A tyrosine on one of the strands of the bacterial SsrA-binding protein lay in the middle of the site studied here, with nonpolar side chains beside it and charged loops beyond. Every structure and outcome below was computed, so the effects on binding are plausible guesses rather than measurements.

The target sequence was: MKSISKNRKAWHDYYIEEKVEAGLSLKGSEVKVLRGGHGSVVEGYAIIREGQAWLLNAYIPTLKNASYLNHAERRERRLLLNRKEIEKLDAATRQKGYTLIPLEIYFDDNNRVKVQLGLAKGKANHDKRDSEKEKDAKKEAQRAMRR

The starting binder, a miniprotein of 92 residues, was: EEGDEKLSSEEMRKEIVKALAMYAKIAGNTGKFPSHAKIVKKLNRSQLVKIVRILRQFQKLLKKGKISKKQAANIFFFALNVEINRYLEENQ

This is the structural model for those sequences.
Amino acid sequence: MKSISKNRKAWHDYYIEEKVEAGLSLKGSEVKVLRGGHGSVVEGYAIIREGQAWLLNAYIPTLKNASYLNHAERRERRLLLNRKEIEKLDAATRQKGYTLIPLEIYFDDNNRVKVQLGLAKGKANHDKRDSEKEKDAKKEAQRAMRR
Amino acid sequence: EEGDEKLSSEEMRKEIVKALAMYAKIAGNTGKFPSHAKIVKKLNRSQLVKIVRILRQFQKLLKKGKISKKQAANIFFFALNVEINRYLEENQ
């Protein structure tokens, strides 16, 4: 597994109730850029639309000096999930306060590009337990940033 | 020599605050509207650009009927909260 981009701060105000691994439909130029370690999901989000899952606003930069193989850097990209996963996430993201977000994009052990999706909900329930996790994560993040 | 200017930080703040007012009822965040609006005034240009990009993208999807108003509101507040939290962490 080779990580390309990880969205570590997505959970500050949100609880990640569920994580699902999805495939990602890519152009050859995009795979090449991702193999070089370039790309970001931190500004991305996912939607379910007409029985299909889509990754929006994820950034895959263009290749330098590639005149005809370029892609739109923030184009809409299809997420590959089975039907049961799509139905579950579609129902969940229609609820108030729920958003589907990319947590990480990586190459798996079979050298395929995968996206870990998180079902994010605003922290209004179970505040005590979530507050303790949030405090611990905050301390760790602050210590890690002190260099 | 003027005229080639892109959206200013102030124009972006106005666009974000307008969206905040529009989506607050739908997302159930009406009680947080004043504090979010205050913090938006303090966000740097990089943070404003990130919010506006997502805002314009999902507004296009909404106009095309590809997402619901509730989904658009959820996406807006997620994008806004990410940047507000980044601001609060950096200023604590």

The binder met the target mainly through its fourth and fifth helices. Each mutant was compared with the working design, the best binder so far, and every mutated residue belonged to the binder.

The first mutant had valine in place of Ile75, a fifth-helix residue resting on that target tyrosine, Tyr45. In sum, the predicted change was neutral, and isoleucine stayed. Valine still reached the ring, suggesting that a slightly smaller branched side chain sufficed.

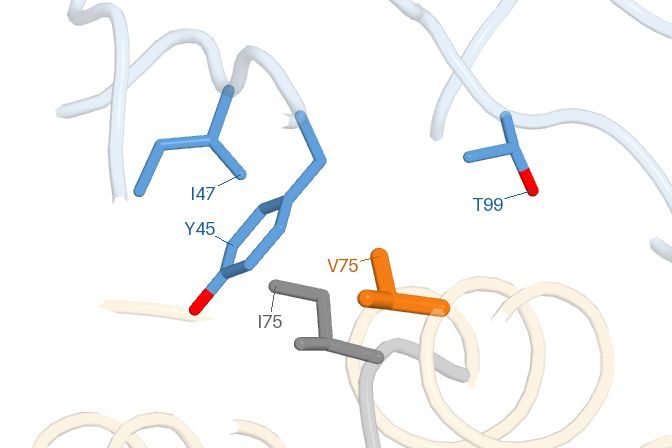
Valine in place of Ile75 near target Tyr45, Ile47 and Thr99, with the old side chain gray, the new one orange and target residues blue. Dashes in these pictures mark polar contacts in a single prediction; the text counts only contacts that most of the models share.

Leucine was tried in place of Asn74, on the same helix, which hydrogen-bonded to the target backbone at Gln95, Gly97 and Tyr98. Following this mutation, the target was expected to be bound less well, and asparagine remained. Leucine lay against Gly97 and Tyr98 but could not reproduce the amide's hydrogen bonds, the probable cost.

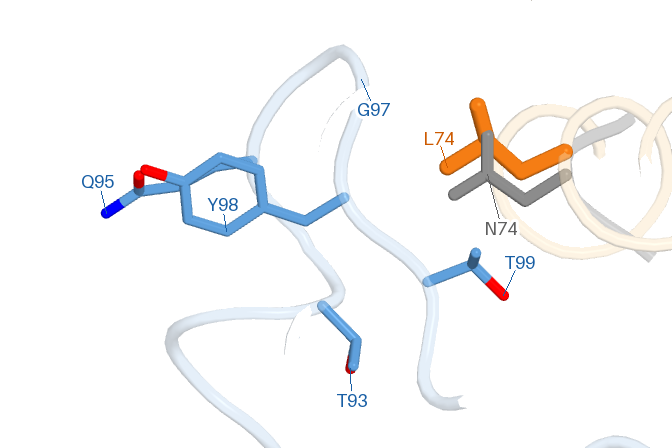
Leucine in place of Asn74 near target Gln95, Gly97 and Tyr98, with the old binder laid onto the new pose.

Threonine went in place of Ser68, a loop residue with no lasting target contact. The mutant showed essentially unchanged predicted binding and was not adopted. Threonine only grazed target Arg94, so its extra methyl group apparently had little to do.

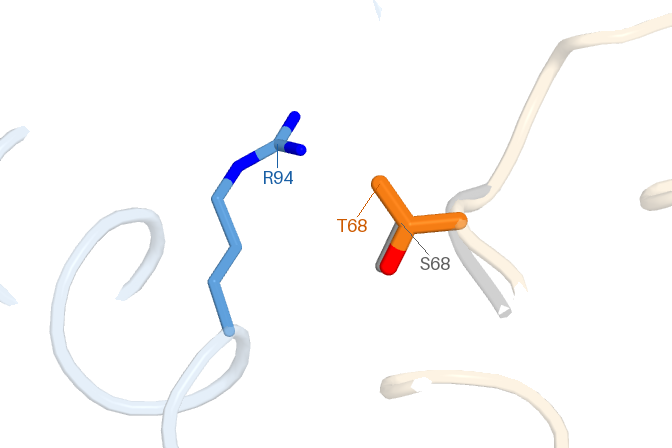
Threonine in place of Ser68 near target Arg94, with the old binder laid onto the new pose.

Glycine was put in place of Asn81, which leaned from the fifth helix onto target Tyr14 and hydrogen-bonded to it. The mutant was predicted to associate less readily and was dropped. It could not be placed reliably on the target; glycine removed a polar contact and may also have loosened the helix.

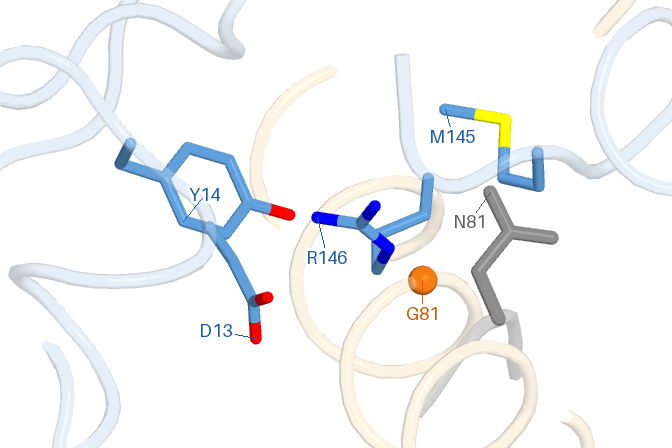
Glycine in place of Asn81, with target Asp13, Tyr14, Met145 and Arg146.

Another mutant combined alanine in place of Gly28, glutamate in place of Leu61, arginine in place of Phe77 and tyrosine in place of Glu89. On the target, Gly28 had brushed Lys96, Leu61 the patch around Ile47 and Leu56, and Phe77 Tyr14, while Glu89 formed a salt bridge with Lys9. The prediction was a setback, and none was kept. No dependable pose emerged. Charge beside a nonpolar patch and the loss of a salt bridge were both plausible, inseparable causes.

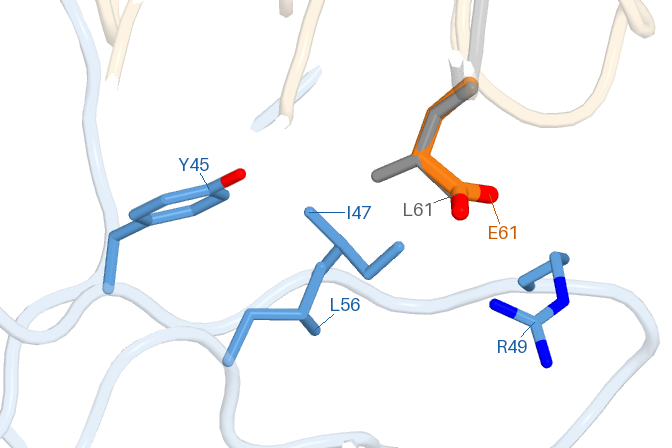
Glutamate in place of Leu61, laid onto the earlier pose, with target Tyr45, Ile47, Arg49 and Leu56.

Methionine was introduced in place of both Leu61, with its light contacts from the fourth helix, and Phe78, which sat on the fifth against target Tyr14, Thr99 and Ile101. With these mutations, the target was expected to be bound better, and this became the working design. The pose shifted: Met61 settled on target Leu56, and Met78 among Tyr14, Gly97, Thr99 and Gly122. Flexible nonpolar chains may have followed the surface more closely, though neither could be credited alone.

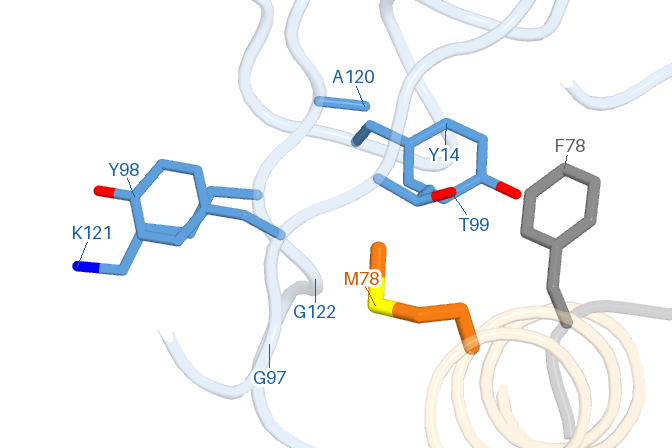
Methionine in place of Phe78, with target Tyr14, Gly97, Thr99 and Gly122.

Alanine in place of Ile75 came with glycine in place of Asn85, removing side chains that touched target Tyr45 and hydrogen-bonded to target Asn125, respectively. The mutant showed greatly reduced predicted binding and was discarded. Its position on the target was uncertain. Alanine may have been too short where valine had sufficed, or glycine may have cost the fifth helix a grip and some rigidity.

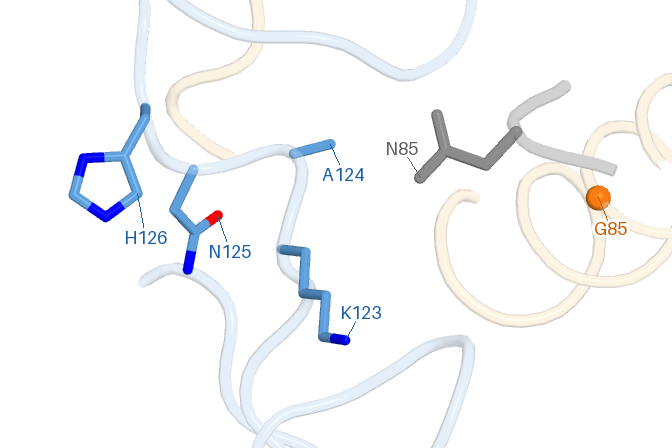
Glycine in place of Asn85, beside the target loop from Lys123 to His126.

Tryptophan in place of Ile67, a loop residue skimming target Ile47, was paired with tyrosine in place of Asn85, the partner of target Asn125. This mutant was modelled as associating far less readily and was set aside. No convincing complex was found. Either ring might have crowded the interface, and the asparagine's amide was again missing.

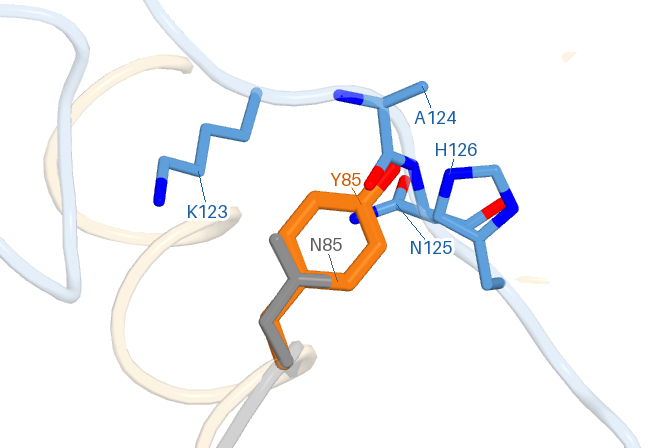
Tyrosine in place of Asn85, laid onto the earlier pose, beside target Lys123 to His126.

Phenylalanine was tested in place of Arg86, which formed a salt bridge from the fifth helix to target Asp13. The computed result was a severe setback, so arginine stayed. The binder had no well-defined placement. An uncharged ring could not pair with the carboxylate, suggesting that this salt bridge helped secure the helix.

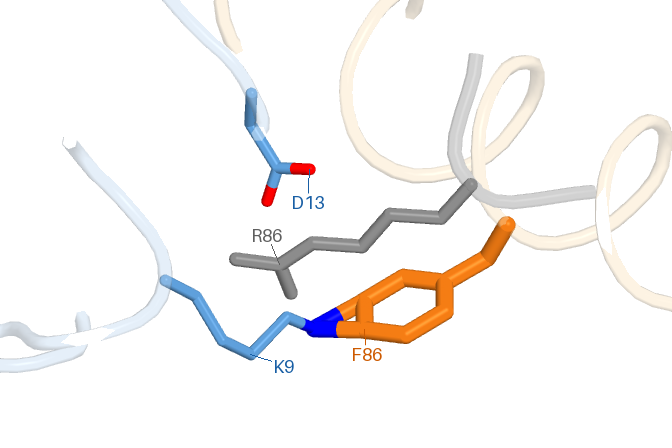
Phenylalanine in place of Arg86, with target Lys9 and Asp13.

Histidine went in place of Met78, which nestled among target Tyr14, Gly97, Thr99 and Gly122. After this mutation, weaker binding was expected, and methionine was retained. Histidine hydrogen-bonded to target Tyr14 and the Gly44 backbone, but the pose moved and the binder lost hydrogen bonds to target Lys96 and Arg49. The new polar contacts apparently did not repay the lost fit.

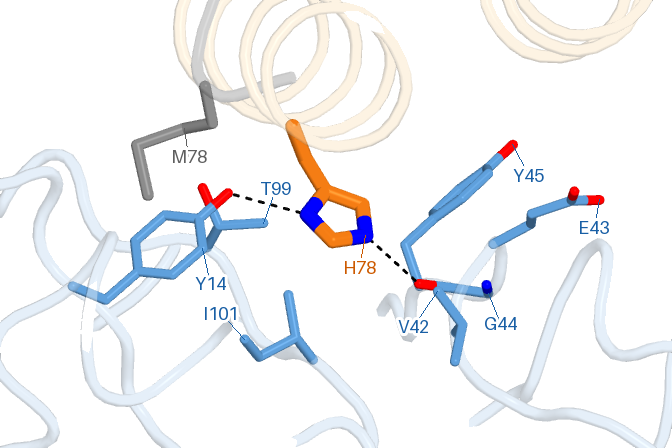
Histidine in place of Met78, with target Tyr14, Gly44, Thr99 and Ile101.

Glutamate was put in place of Ile54, which pressed on target Tyr45 from the fourth helix. The mutant showed sharply reduced predicted binding and was rejected. Glutamate still touched the tyrosine and even hydrogen-bonded to it, while the pose shifted. Taking a carboxylate out of water to cover an aromatic ring probably cost more than that bond returned.

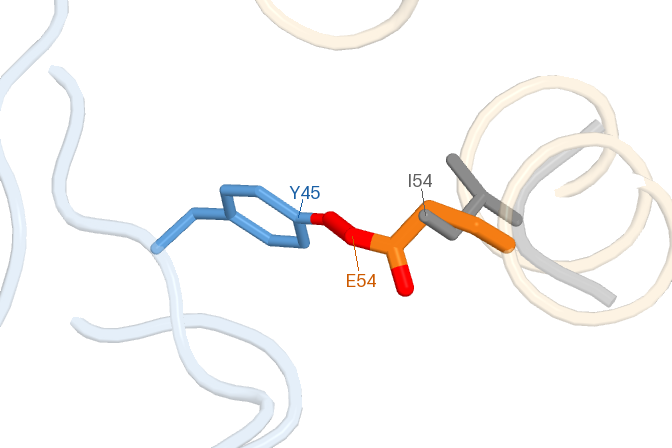
Glutamate in place of Ile54 at target Tyr45, with the old binder laid onto the new pose.

Asparagine in place of Met78, beside target Tyr14, accompanied alanine in place of Leu88, which lightly touched target Asn125, His126 and Asp127. The mutant was predicted to associate much less readily and went no further. Asn78 kept target Tyr14 and Thr99 but missed Gly97 and Gly122, Ala88 only brushed Arg129, and the binder's Asn81 lost its hydrogen bonds to Lys123 and Asn125. Either shortening could have unsettled the fifth helix.

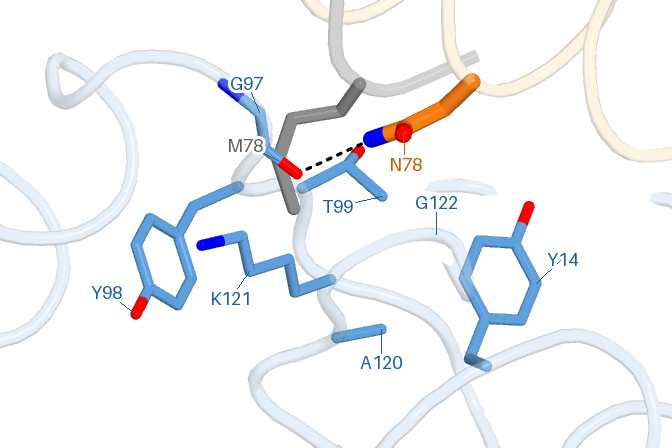
Asparagine in place of Met78, with target Tyr14, Gly97, Thr99 and Gly122.

Tyrosine was tried in place of Met61, which rested on target Leu56. Overall, this was a predicted improvement, and it became the working design. The ring kept that contact, extended to target Asn57, and added hydrogen bonds to the target backbone at Asn57 and Arg74. Tyrosine probably suited a spot where nonpolar surface bordered accessible backbone, since it could engage both.

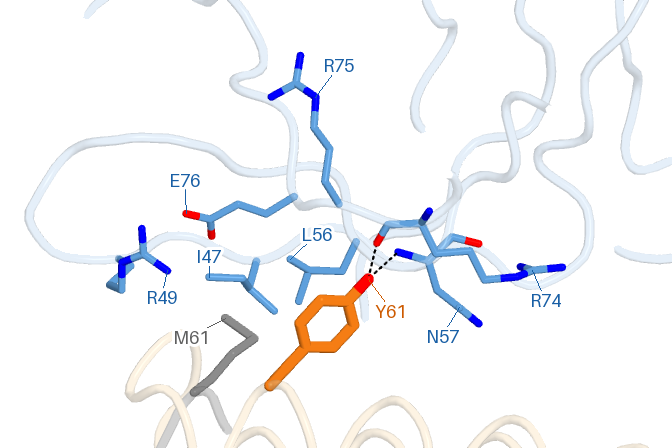
Tyrosine in place of Met61, with target Leu56, Asn57 and Arg74.

Tyrosine also went in place of Arg53, a fourth-helix residue that formed a salt bridge with target Glu43 but lay near the like charge of target Arg74. Following the change, the target was expected to be bound about as well, and arginine stayed. Tyrosine lay against Glu43 and hydrogen-bonded to Arg74, so an attraction and a repulsion may have been given up in a roughly even trade.

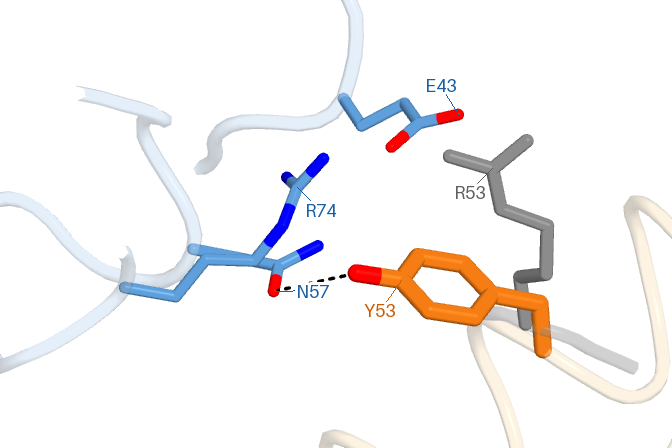
Tyrosine in place of Arg53, with target Glu43, Asn57 and Arg74.

The next mutant carried lysine in place of Gly31, leucine in place of Ile39, and arginine in place of both Lys50 and Lys66. Gly31 had no steady partner, Ile39 grazed target Asp127, and Lys50 sat near target Lys9; Lys66, in a loop, formed a salt bridge with target Glu76 and a backbone hydrogen bond to Arg49. The mutant showed improved predicted binding and became the working design. Lys31 and Leu39 added no contacts, Arg50 brushed target Glu43, and Arg66 kept the old interactions while approaching the like charge of Arg49. Relief of repulsion at Lys9, or a steadier third helix once glycine was gone, may have helped, but the contacts did not clearly explain the gain.

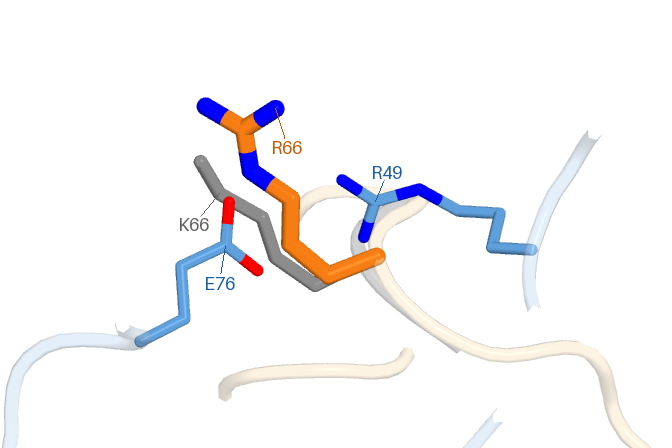
Arginine in place of Lys66, with target Arg49 and Glu76.

Glutamate in place of Arg53 was combined with tryptophan in place of Gln71, valine in place of Ala79 and leucine in place of Arg86. The arginines had paired with target Glu43 and Asp13, Gln71 had touched target Ile47 and hydrogen-bonded to the Ile48 backbone, and Ala79 had skimmed Tyr45. The mutant was expected to associate far less readily and was abandoned. No trustworthy pose was obtained. Removing salt bridges, setting acid against acid and adding bulk could each have contributed.

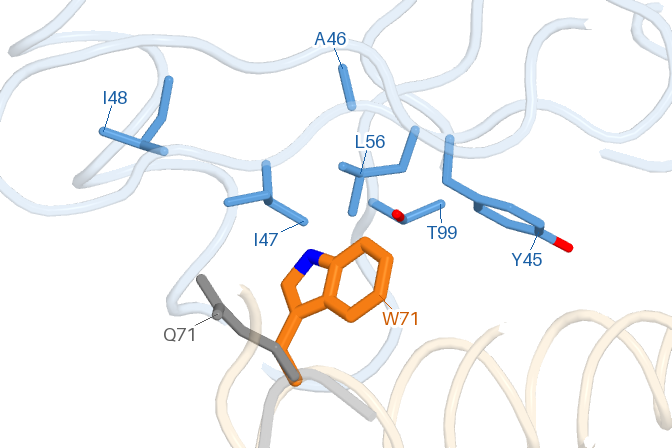
Tryptophan in place of Gln71, laid onto the earlier pose, with target Tyr45, Ile47 and Ile48.

Aspartate in place of Gly28 came with valine in place of Asn74, glutamate in place of Asn85 and lysine in place of Arg86. On the target, Gly28 had brushed Lys96, Asn74 had hydrogen-bonded to the Tyr98 backbone, Asn85 to Asn125 and the Lys123 backbone, and Arg86 had paired with Asp13. The prediction amounted to a large setback, and none was retained. Asp28 still only brushed Lys96 and Lys86 preserved the salt bridge, but Val74 made no hydrogen bond and Glu85 had no stable contact. The missing amides were the likeliest, though unproven, cause.

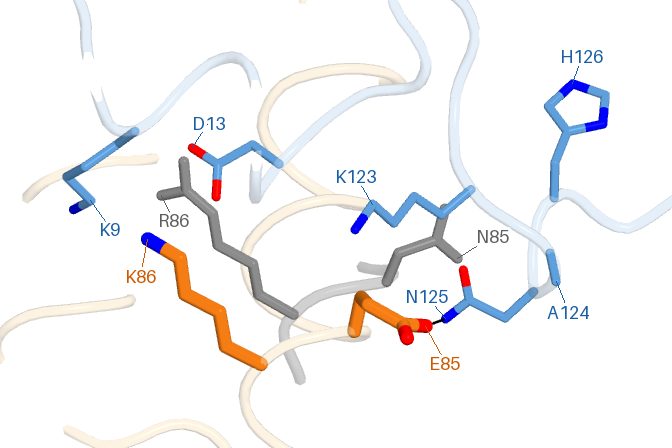
Glutamate in place of Asn85 and lysine in place of Arg86, with target Lys9, Asp13, Lys123 and Asn125.

Tryptophan was put in place of Phe58, which lay on target Tyr45, Leu56 and Asn57 from the fourth helix. With this mutation, the target was predicted to be bound less well, so phenylalanine stayed. Tryptophan touched the same residues, but the binder's Ile54 left Tyr45 and its Gln71 left Ile47. The larger ring seems to have displaced other contacts without gaining partners.

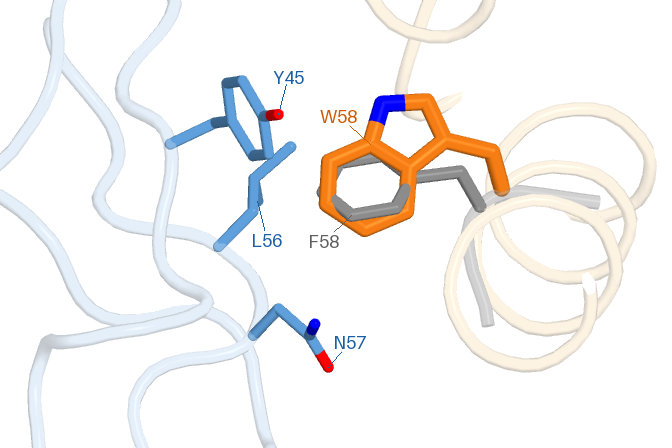
Tryptophan in place of Phe58, with target Tyr45, Leu56 and Asn57.

Leucine in place of Tyr61 was joined by valine in place of Ala79, threonine in place of Asn81 and valine in place of Ile84. Tyr61 had hydrogen-bonded to the target backbone at Asn57 and Arg74, and Asn81 to Asn125 and the Lys123 backbone; Ala79 and Ile84 had grazed target Tyr45 and Asn125, respectively. The mutant showed reduced predicted binding and was not kept. Leu61, Val79 and Thr81 rested on target Leu56, Tyr45 and Ala124, respectively, and Val84 lost contact. Packing apparently did not replace the hydrogen bonds, though no single mutation could be blamed.

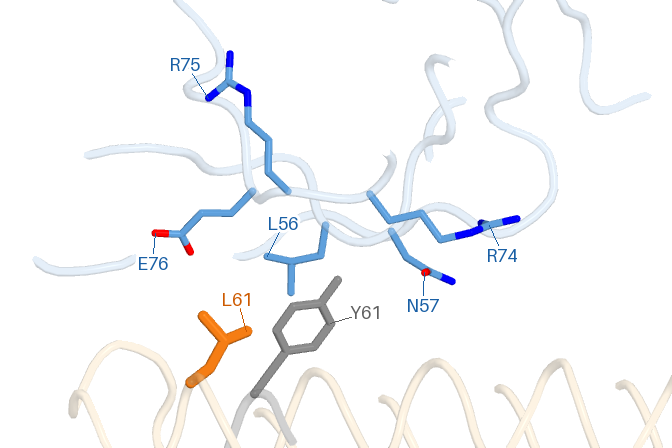
Leucine in place of Tyr61, with target Leu56, Asn57 and Arg74.

The best design overall therefore carried Lys31, Leu39, Arg50, Tyr61, Arg66 and Met78. It was predicted to bind far better than the starting design, with a confidently modelled interface.

Its sequence was: EEGDEKLSSEEMRKEIVKALAMYAKIAGNTKKFPSHAKLVKKLNRSQLVRIVRILRQFQKYLKKGRISKKQAANIFFMALNVEINRYLEENQ

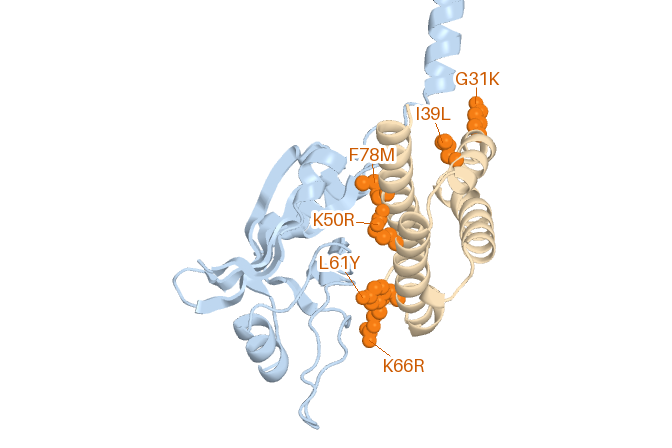
The final complex, with the target pale blue, the binder pale orange and side chains that differ from the start shown as orange spheres.

The predictions favored nonpolar cover for target Tyr45 and Leu56, supplied by the binder's Ile54, Phe58 and Ile75, with valine tolerated at 75. At binder position 61 they preferred tyrosine, which could both pack and hydrogen-bond to backbone, and at 78 a flexible methionine beside target Tyr14. Along the fifth helix they favored asparagines at 74, 81 and 85, facing the target's Tyr98 backbone and the Lys123 to Asn125 loop, and a positive side chain at 86 opposite target Asp13. The binder's Arg66 and Arg53 paired with target Glu76 and Glu43, although tyrosine served about as well at 53. The predictions argued against an acid at 54, extra bulk at 58, polar replacements at 78, glycine in the fifth helix, and trading hydrogen bonds to the target backbone for nonpolar contact alone.